# Tuning a nanobody against an Oxalobacter thiol:disulfide interchange protein

The starting design is a nanobody that lays its CDR2 loop across hydrophobic strand and helix residues of the target, an Oxalobacter thiol:disulfide interchange protein. Every structure and binding verdict here comes from computation rather than experiment.

Target: MEKIGLPKELAIKIVKGDGKRVIALFADPNCHYCQQFEKNLEDVNNVTVYVFPYNILSVDSMHLSHAIWCSPDPAKAWENWMLRKERPDAPSAECVFPNDKILELGAELKVRATPTIYFADGSRVEGAIPAQGMEEKFAAIQSA

Starting nanobody: EVQLVESGGGLVQAGGSLRLSCVASGITVSDSFLAWYRQPPGNERDWVATILLAVIAYADSVKGRFTVSRDNAKNTLYLQMNSLEPEDTATYYCWDYDNEIWGQGTLVTVSS

In silico complex, binder last:
């Protein structure tokens, strides 16, 4: 089957439980608040997270995101790094990471802090919102 | 079962406008990861735009001319195409990233 949209898919998809509640996350892998948000997410089930690796803190962030993106399992590689600092192997020469496209997208959306979280009602939150805060947002969206 | 049905294609002169629709069933458009692609005659499919929640990205070739939007009540994704050029001639498809489902496509022909 032909690959479709690889460089055009700007996010790593992470599914927890049934994945029915959806968020988009702009995060830098070297941002301590982003790492805390990943820990907070361990207590949130039934969510799909689309991670846009938004490498604004350092060149190492870009190299790290590239390696995660190009790993055999980017979702697991992201989790392993954010929670346990397990650095993935360097990417193959043929694997392209769309860093500039993600930076351009974040600039257009005026994402100036990480983590920035988008919810299904179009709202966004800046900062490592705790699990209870996530559940309150989801509940408000579902009842609206 | 997930289905995507595109419509709104047709013949339009260069400089004109056209709005495409993608009606979805089996998914909720407002929280789905969806895209528009196009396939020019004799060529491979090219990415046009992607939408996820409030996050929208466009290919450089259409930025500023094309706009993606949704109507949640109709469970429909739209592509508003302005300032059309002959190079925009293609069959346009909507794509559901999660279910890996294409619509049947709708043909847009831009005459000079």
């Amino acid at each position: 089957m032909e690959k479709i949209g690889l460089p055009k898919e700007l996010a790593i998809k992470i599914v927890k439980g049934d994945g029915k509640r959806v968020i988009a996350l702009f995060a830098d892998p070297n941002c301590h608040y982003c790492q805390q948000f990943e820990k907070n997410l361990e207590d949130v089930n039934n969510v799909t997270v689309y991670v846009f690796p938004y490498n604004i803190l350092s060149v190492d962030s870009m190299h790290l995101s590239h390696a995660i993106w190009c790993s055999p399992d980017p979702a697991k590689a992201w989790e392993n790094w954010m929670l346990r600092k397990e650095r993935p192997d360097a990417p193959s020469a043929e694997c392209v990471f769309p860093n500039d496209k993600i930076l351009e997208l974040g600039a257009e959306l005026k994402v100036r802090a990480t983590p920035t979280i988008y919810f299904a009602d179009g709202s966004r939150v800046e900062g490592a919102i705790p699990a209870q805060g996530m559940e309150e947002k989801f509940a408000a969206i579902q009842s609206a | 079962e997930v289905q995507l049905v595109e419509s709104g294609g047709g013949l339009v002169q260069a400089g004109g406008s056209l709005r495409l629709s993608c009606v979805a069933s089996g998914i909720t458009v407002s929280d789905s990861f969806l895209a528009w692609y196009r396939q020019p005659p004799g060529n491979e499919r090219d990415w046009v735009a992607t939408i996820l929640l409030a996050v929208i990205a466009y290919a450089d070739s259409v930025k500023g001319r094309f706009t993606v939007s949704r109507d949640n009540a109709k469970n429909t994704l739209y592509l508003q195409m302005n300032s059309l050029e002959p190079e925009d001639t293609a069959t346009y498809y909507c794509w559901d990233y999660d279910n890996e489902i294409w619509g049947q496509g709708t043909l847009v022909t831009v005459s000079s």

Numbering is sequential along each chain, without an antibody scheme. The binder's L52, L53 and V55 form the CDR2 patch, flanked by CDR1 and CDR3, while framework K63 pairs with target E104 and E108. Each variant is built on the working design, the best so far, and compared with it.

## Y97D

In CDR3, Y97 rests against target E9. Might the Y97D variant be expected to bind more poorly?

Yes, much more poorly, and it has no reliable pose. A new acid beside binder D98 and near target E9 may concentrate too much negative charge.

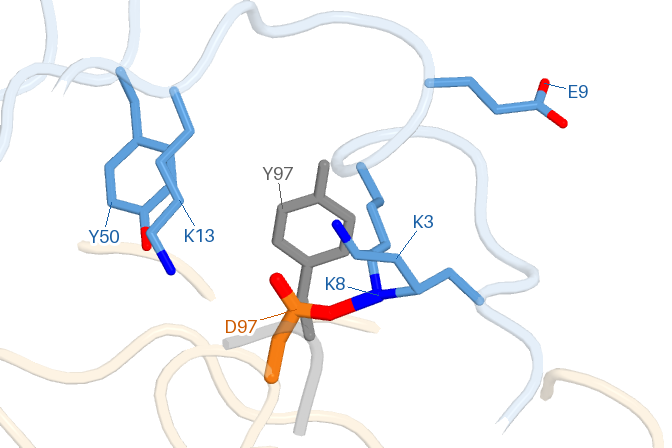
Y97D near target E9, K13 and Y50, with the old side chain gray, the new one orange and target residues blue. The close-ups each come from a single predicted structure, whose polar contacts are dashed; some don't hold up in repeat predictions, and the text doesn't count them.

## A57L, Y97W and D98W

A57 grazes target L105, Y97 meets target E9, and D98 bonds to target K13 and Y50. If I introduce A57L, Y97W and D98W, does predicted binding go down?

Yes, it drops steeply, with no convincing placement. Added bulk or the missing salt bridge could be responsible.

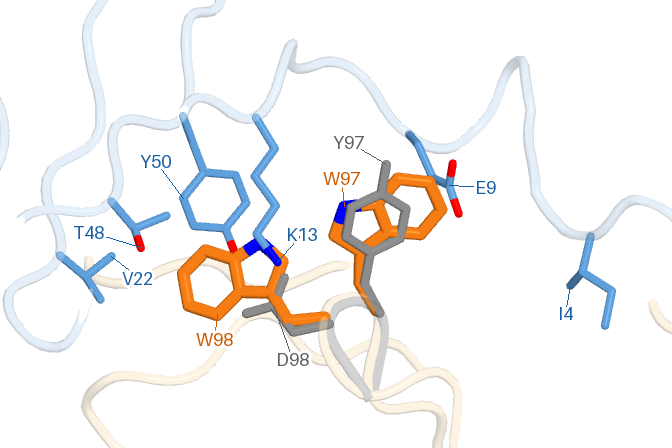
Y97W and D98W overlaid on the earlier pose, near target E9, K13 and Y50.

## L53F, Y97D and D98M

L53 sits among target V22, I23, A24, Y118, F119 and A120. Does combining L53F with the CDR3 mutations Y97D and D98M enhance predicted affinity?

Yes, greatly, and this becomes the working design. F53 keeps those neighbours except A24. D97 takes over the salt bridge to target K13 and the hydrogen bond to target Y50, adding a backbone bond to K13, while M98 touches target T48. Y97D, unfavourable alone, apparently depends on its context.

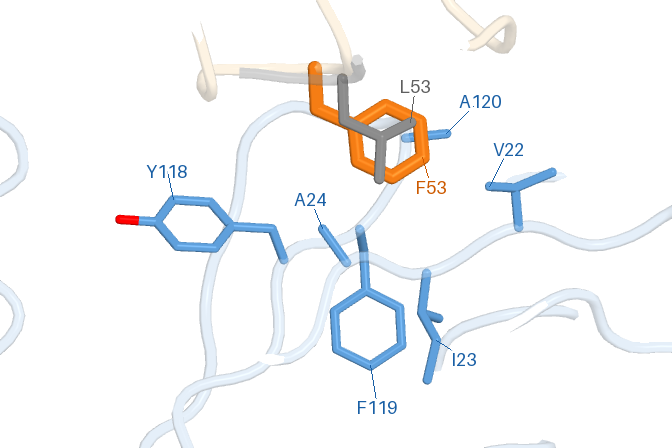
L53F among target V22, I23, Y118, F119 and A120.

## F53L

F53 now lies against those target strands. Might reverting it with F53L be expected to weaken binding?

Yes, sharply. Leucine regains target A24, but binder W47 and A57 lose target K101 and L105. This isolates a benefit of phenylalanine, whose broad ring probably fills the site better.

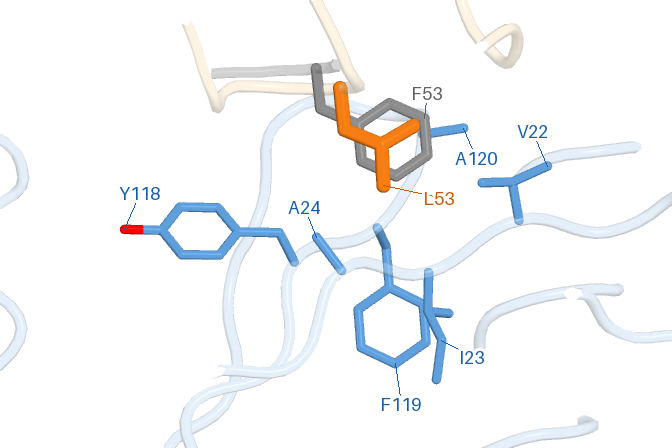
F53L beside target V22, A24 and Y118.

## F53Y

If I instead add a hydroxyl to that packed ring with F53Y, does predicted binding go down?

Yes, it plunges, and the pose becomes uncertain. The site may lack room or a hydrogen-bond partner for the hydroxyl.

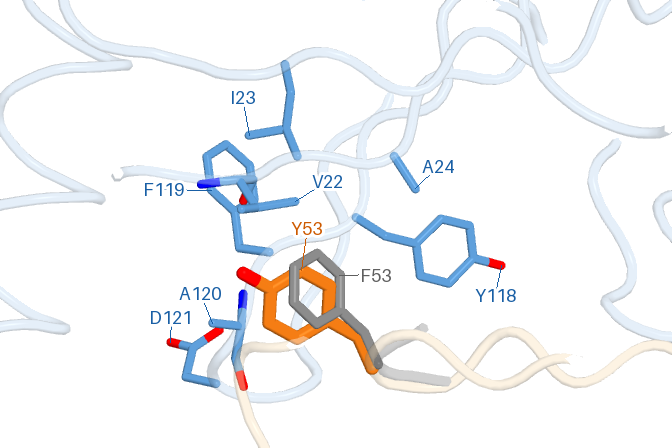
F53Y overlaid on the earlier pose, near target V22, Y118 and A120.

## F33V, A35R and V55L

In CDR1, F33 touches target Y50 and A35 has no lasting contact. V55 nestles among target F26, F52, L105, L109 and Y118. Do F33V, A35R and V55L enhance predicted affinity?

No, it is much diminished. V33 keeps its contact and R35 gains a salt bridge to target E9, but L55 loses target L105 and binder A54 loses target Y118. The longer leucine may displace the loop, though it is not tested alone.

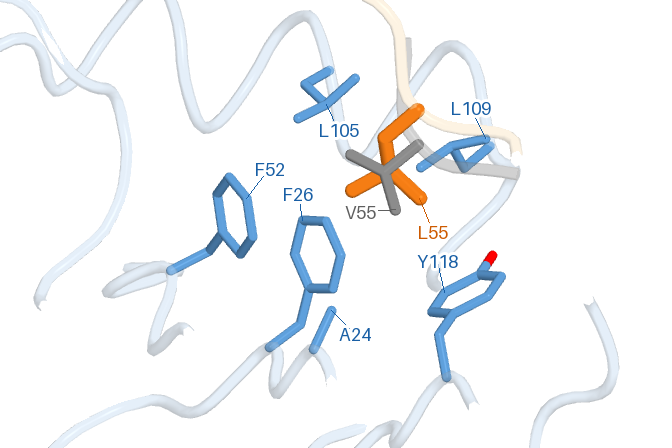
V55L among target F26, F52, L105, L109 and Y118.

## M98D

M98 leans on target T48. Might restoring aspartate with M98D be expected to weaken binding?

Yes, severely, leaving no dependable pose. As in the first variant, acids occupy both 97 and 98, suggesting that this stretch accommodates only one.

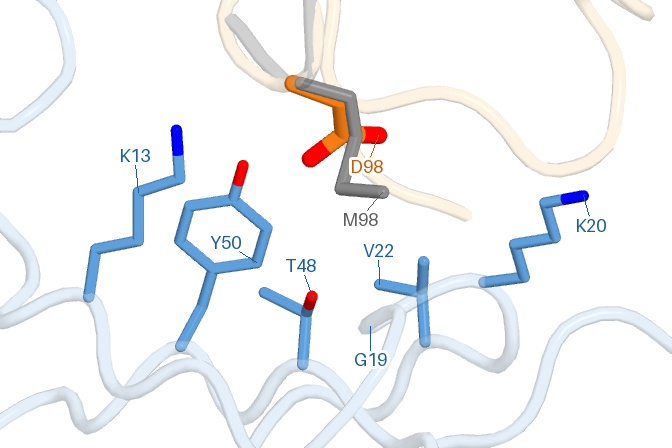
M98D overlaid on the earlier pose, near target K13, T48 and Y50.

## F33E, T50I and D97S

F33 touches target Y50, binder T50 has no stable partner, and D97 holds target K13 and Y50. If I introduce F33E, T50I and D97S, does predicted binding go down?

Yes, a long way, and the docking is unresolved. Serine cannot form the salt bridge, and glutamate probably packs poorly in place of a ring.

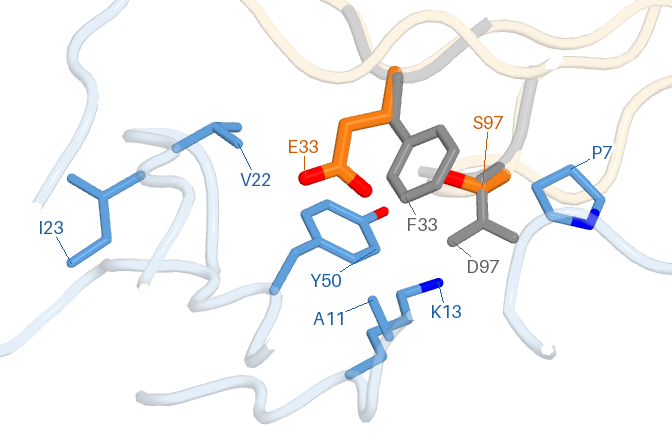
F33E and D97S overlaid on the earlier pose, near target K13 and Y50.

## F33L, I56S and W95I

F33 meets target Y50, I56 brushes target L105, and W95 makes no consistent target contact. Do F33L, I56S and W95I enhance predicted affinity?

No, it falls heavily, with no trustworthy pose. The contacts offer little explanation, though I56 or W95 might support the binder's own shape.

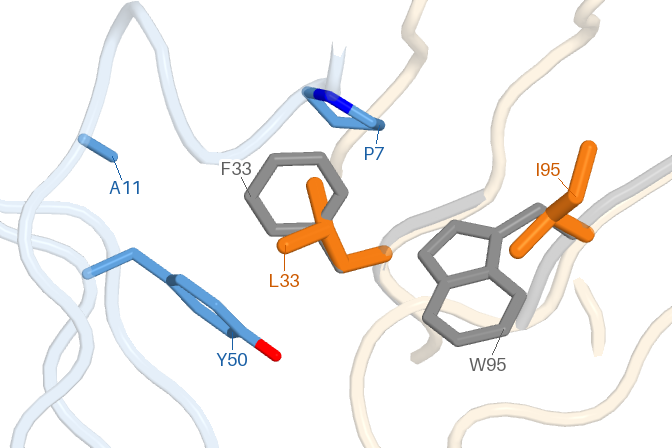
F33L and W95I overlaid on the earlier pose, near target P7, A11 and Y50.

## T50L

Binder T50, in CDR2, still has no firm hold on the target. Might T50L be expected to bind more poorly?

No, it should bind better, and it becomes the working design. L50 reaches target E9 and L10, plausibly filling space that the shorter, polar threonine leaves empty.

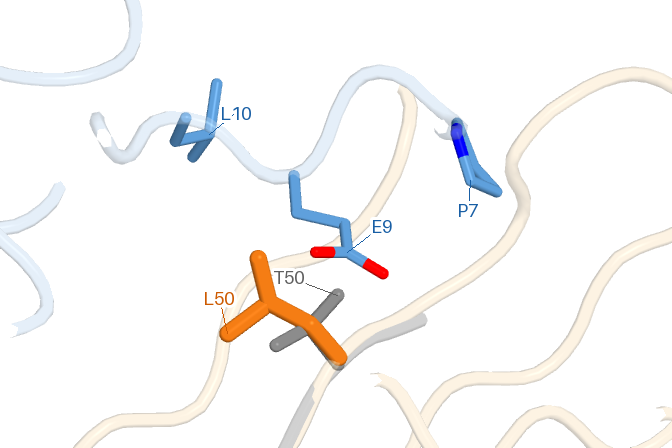
T50L beside target P7, E9 and L10.

## L50T, F53L and D97A

L50 touches target E9 and L10, F53 covers the strands around target Y118, and D97 bonds to target K13 and Y50. If I introduce L50T, F53L and D97A, does predicted binding go down?

Yes, drastically, and no clear pose emerges. Two mutations undo known predicted gains, and the third removes the salt-bridging acid.

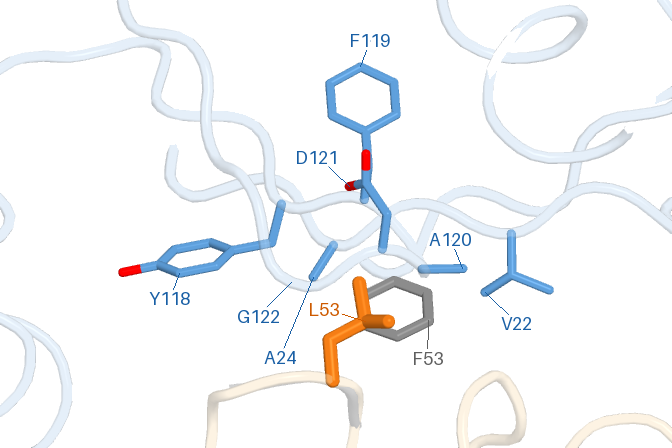
F53L overlaid on the earlier pose, near target V22, Y118 and F119.

## D31N, L50F and M98V

In CDR1, D31 skims target V22 and A120. L50 meets target E9 and L10, while M98 now touches target K20 and V22. Do D31N, L50F and M98V enhance predicted affinity?

Yes, and all three enter the working design. N31 hydrogen-bonds to the backbone of target K20 and settles against V22 and A120. F50 spans target L10 and F52. V98 packs against target Y50 and makes backbone hydrogen bonds to it and K13. Any of these could contribute.

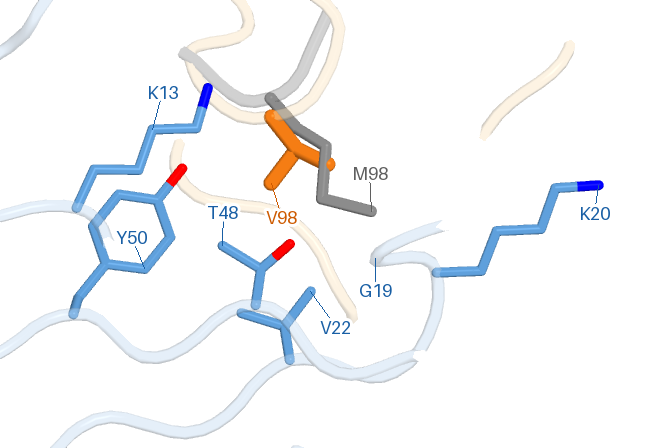
M98V near target K13, K20 and Y50.

## F33L

F33 remains against target Y50. Might F33L alone be expected to bind more poorly?

No, binding should be similar, so the working design keeps F33. Leucine preserves the contact, suggesting that a sizeable hydrophobic side chain suffices here.

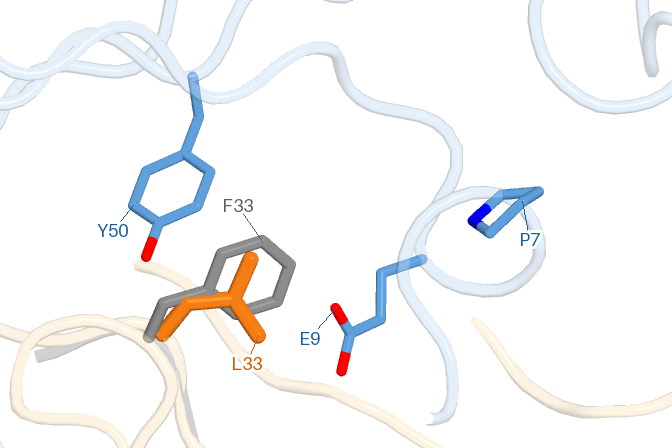
F33L near target P7, E9 and Y50.

## V55Y, A59I and D97T

V55 occupies its hydrophobic pocket, A59 just reaches target K101, and D97 pairs with target K13. If I introduce V55Y, A59I and D97T, does predicted binding go down?

Yes, it drops markedly, without a credible pose. Tyrosine may overfill the pocket, and threonine lacks the charge for the salt bridge.

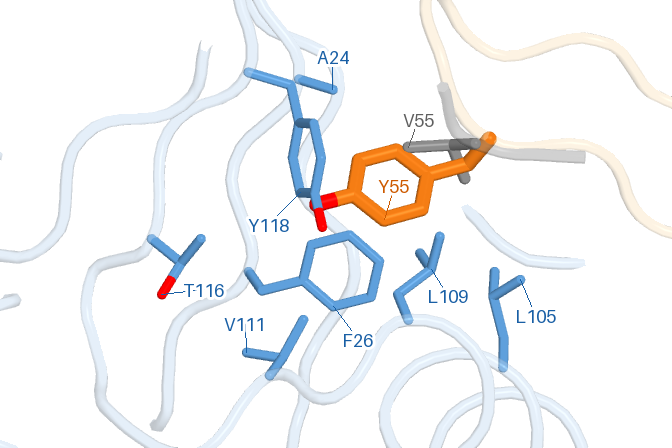
V55Y overlaid on the earlier pose, near target F26, L105, L109 and Y118.

## N31I, V55L and W95V

N31 bonds to target K20, V55 contacts target L105 among others, and W95 has no regular target partner. Do N31I, V55L and W95V enhance predicted affinity?

No, it is greatly diminished. I31 cannot make the side-chain hydrogen bond and retains only target A120, while V95 gains nothing. L55 again loses target L105 and binder A54 again loses target Y118, hinting that valine fits better.

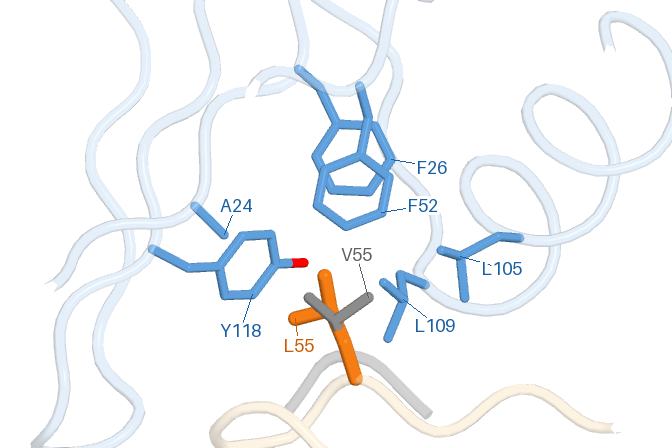
V55L among target F26, F52, L105, L109 and Y118.

## S30G, F33Y and Y58L

S30 grazes target A120, F33 touches target Y50, and Y58 has a backbone hydrogen bond with target K101. Might S30G, F33Y and Y58L be expected to weaken binding?

Yes, poorer binding is expected. G30 and Y33 keep their contacts, but L58 loses its bond, and binder N31 lets go of target K20 and V22. A more flexible CDR1 is one possible cause.

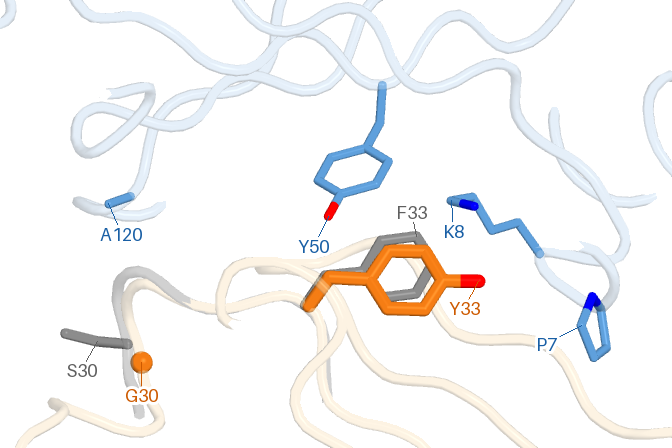
S30G and F33Y near target Y50 and A120.

## F33L, Y58F and D97R

F33 meets target Y50, Y58 bonds to target K101, and D97 pairs with target K13. If I introduce F33L, Y58F and D97R, does predicted binding go down?

Yes, it drops sharply, and the placement is uncertain. F33L alone is tolerated, so the likeliest cause is arginine facing the positive K13, although Y58F is not tested separately.

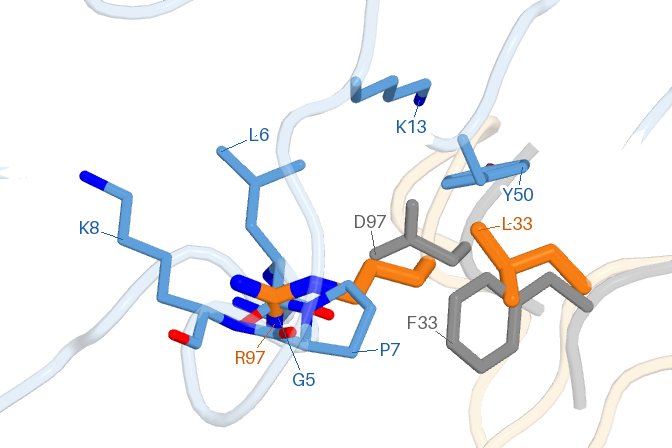
D97R and F33L overlaid on the earlier pose, near target K13 and Y50.

## The resulting design

The best design carries D31N, T50F, L53F, Y97D and D98V. It has a confidently modelled interface and is predicted to bind far better than the start.

Final nanobody: EVQLVESGGGLVQAGGSLRLSCVASGITVSNSFLAWYRQPPGNERDWVAFILFAVIAYADSVKGRFTVSRDNAKNTLYLQMNSLEPEDTATYYCWDDVNEIWGQGTLVTVSS

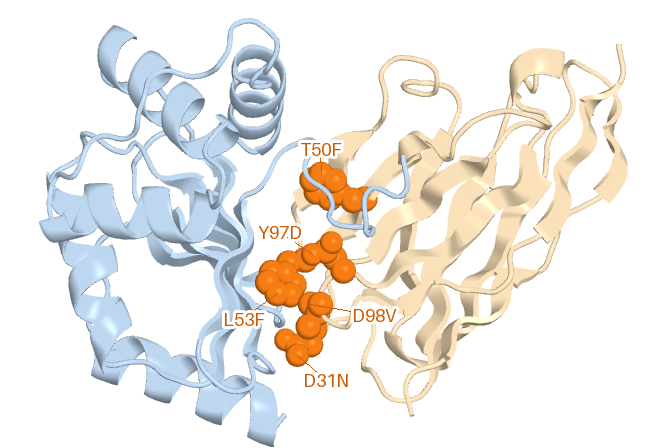
The final complex, with the target pale blue, the binder pale orange and side chains that differ from the start as orange spheres.

## What this target wants

The predictions favor a closely fitted hydrophobic CDR2. Binder position 53 prefers phenylalanine against target V22 and Y118, and position 50 suits leucine or phenylalanine reaching target L10. L52 lies against target A24, Y50 and F52. Valine appears to suit position 55, although its replacements always come with other mutations.

Beside this core, they favor aspartate at binder 97 for target K13 and Y50, followed by an uncharged, hydrophobic residue at 98. Position 33 accepts phenylalanine or leucine. N31's hydrogen bond to target K20 and the framework salt bridges to target K101, E104 and E108 look worth retaining.

The predictions argue against adjacent acids at 97 and 98, leucine or tyrosine at 53 and, less directly, extra bulk at 55 or removing the acid that pairs with target K13.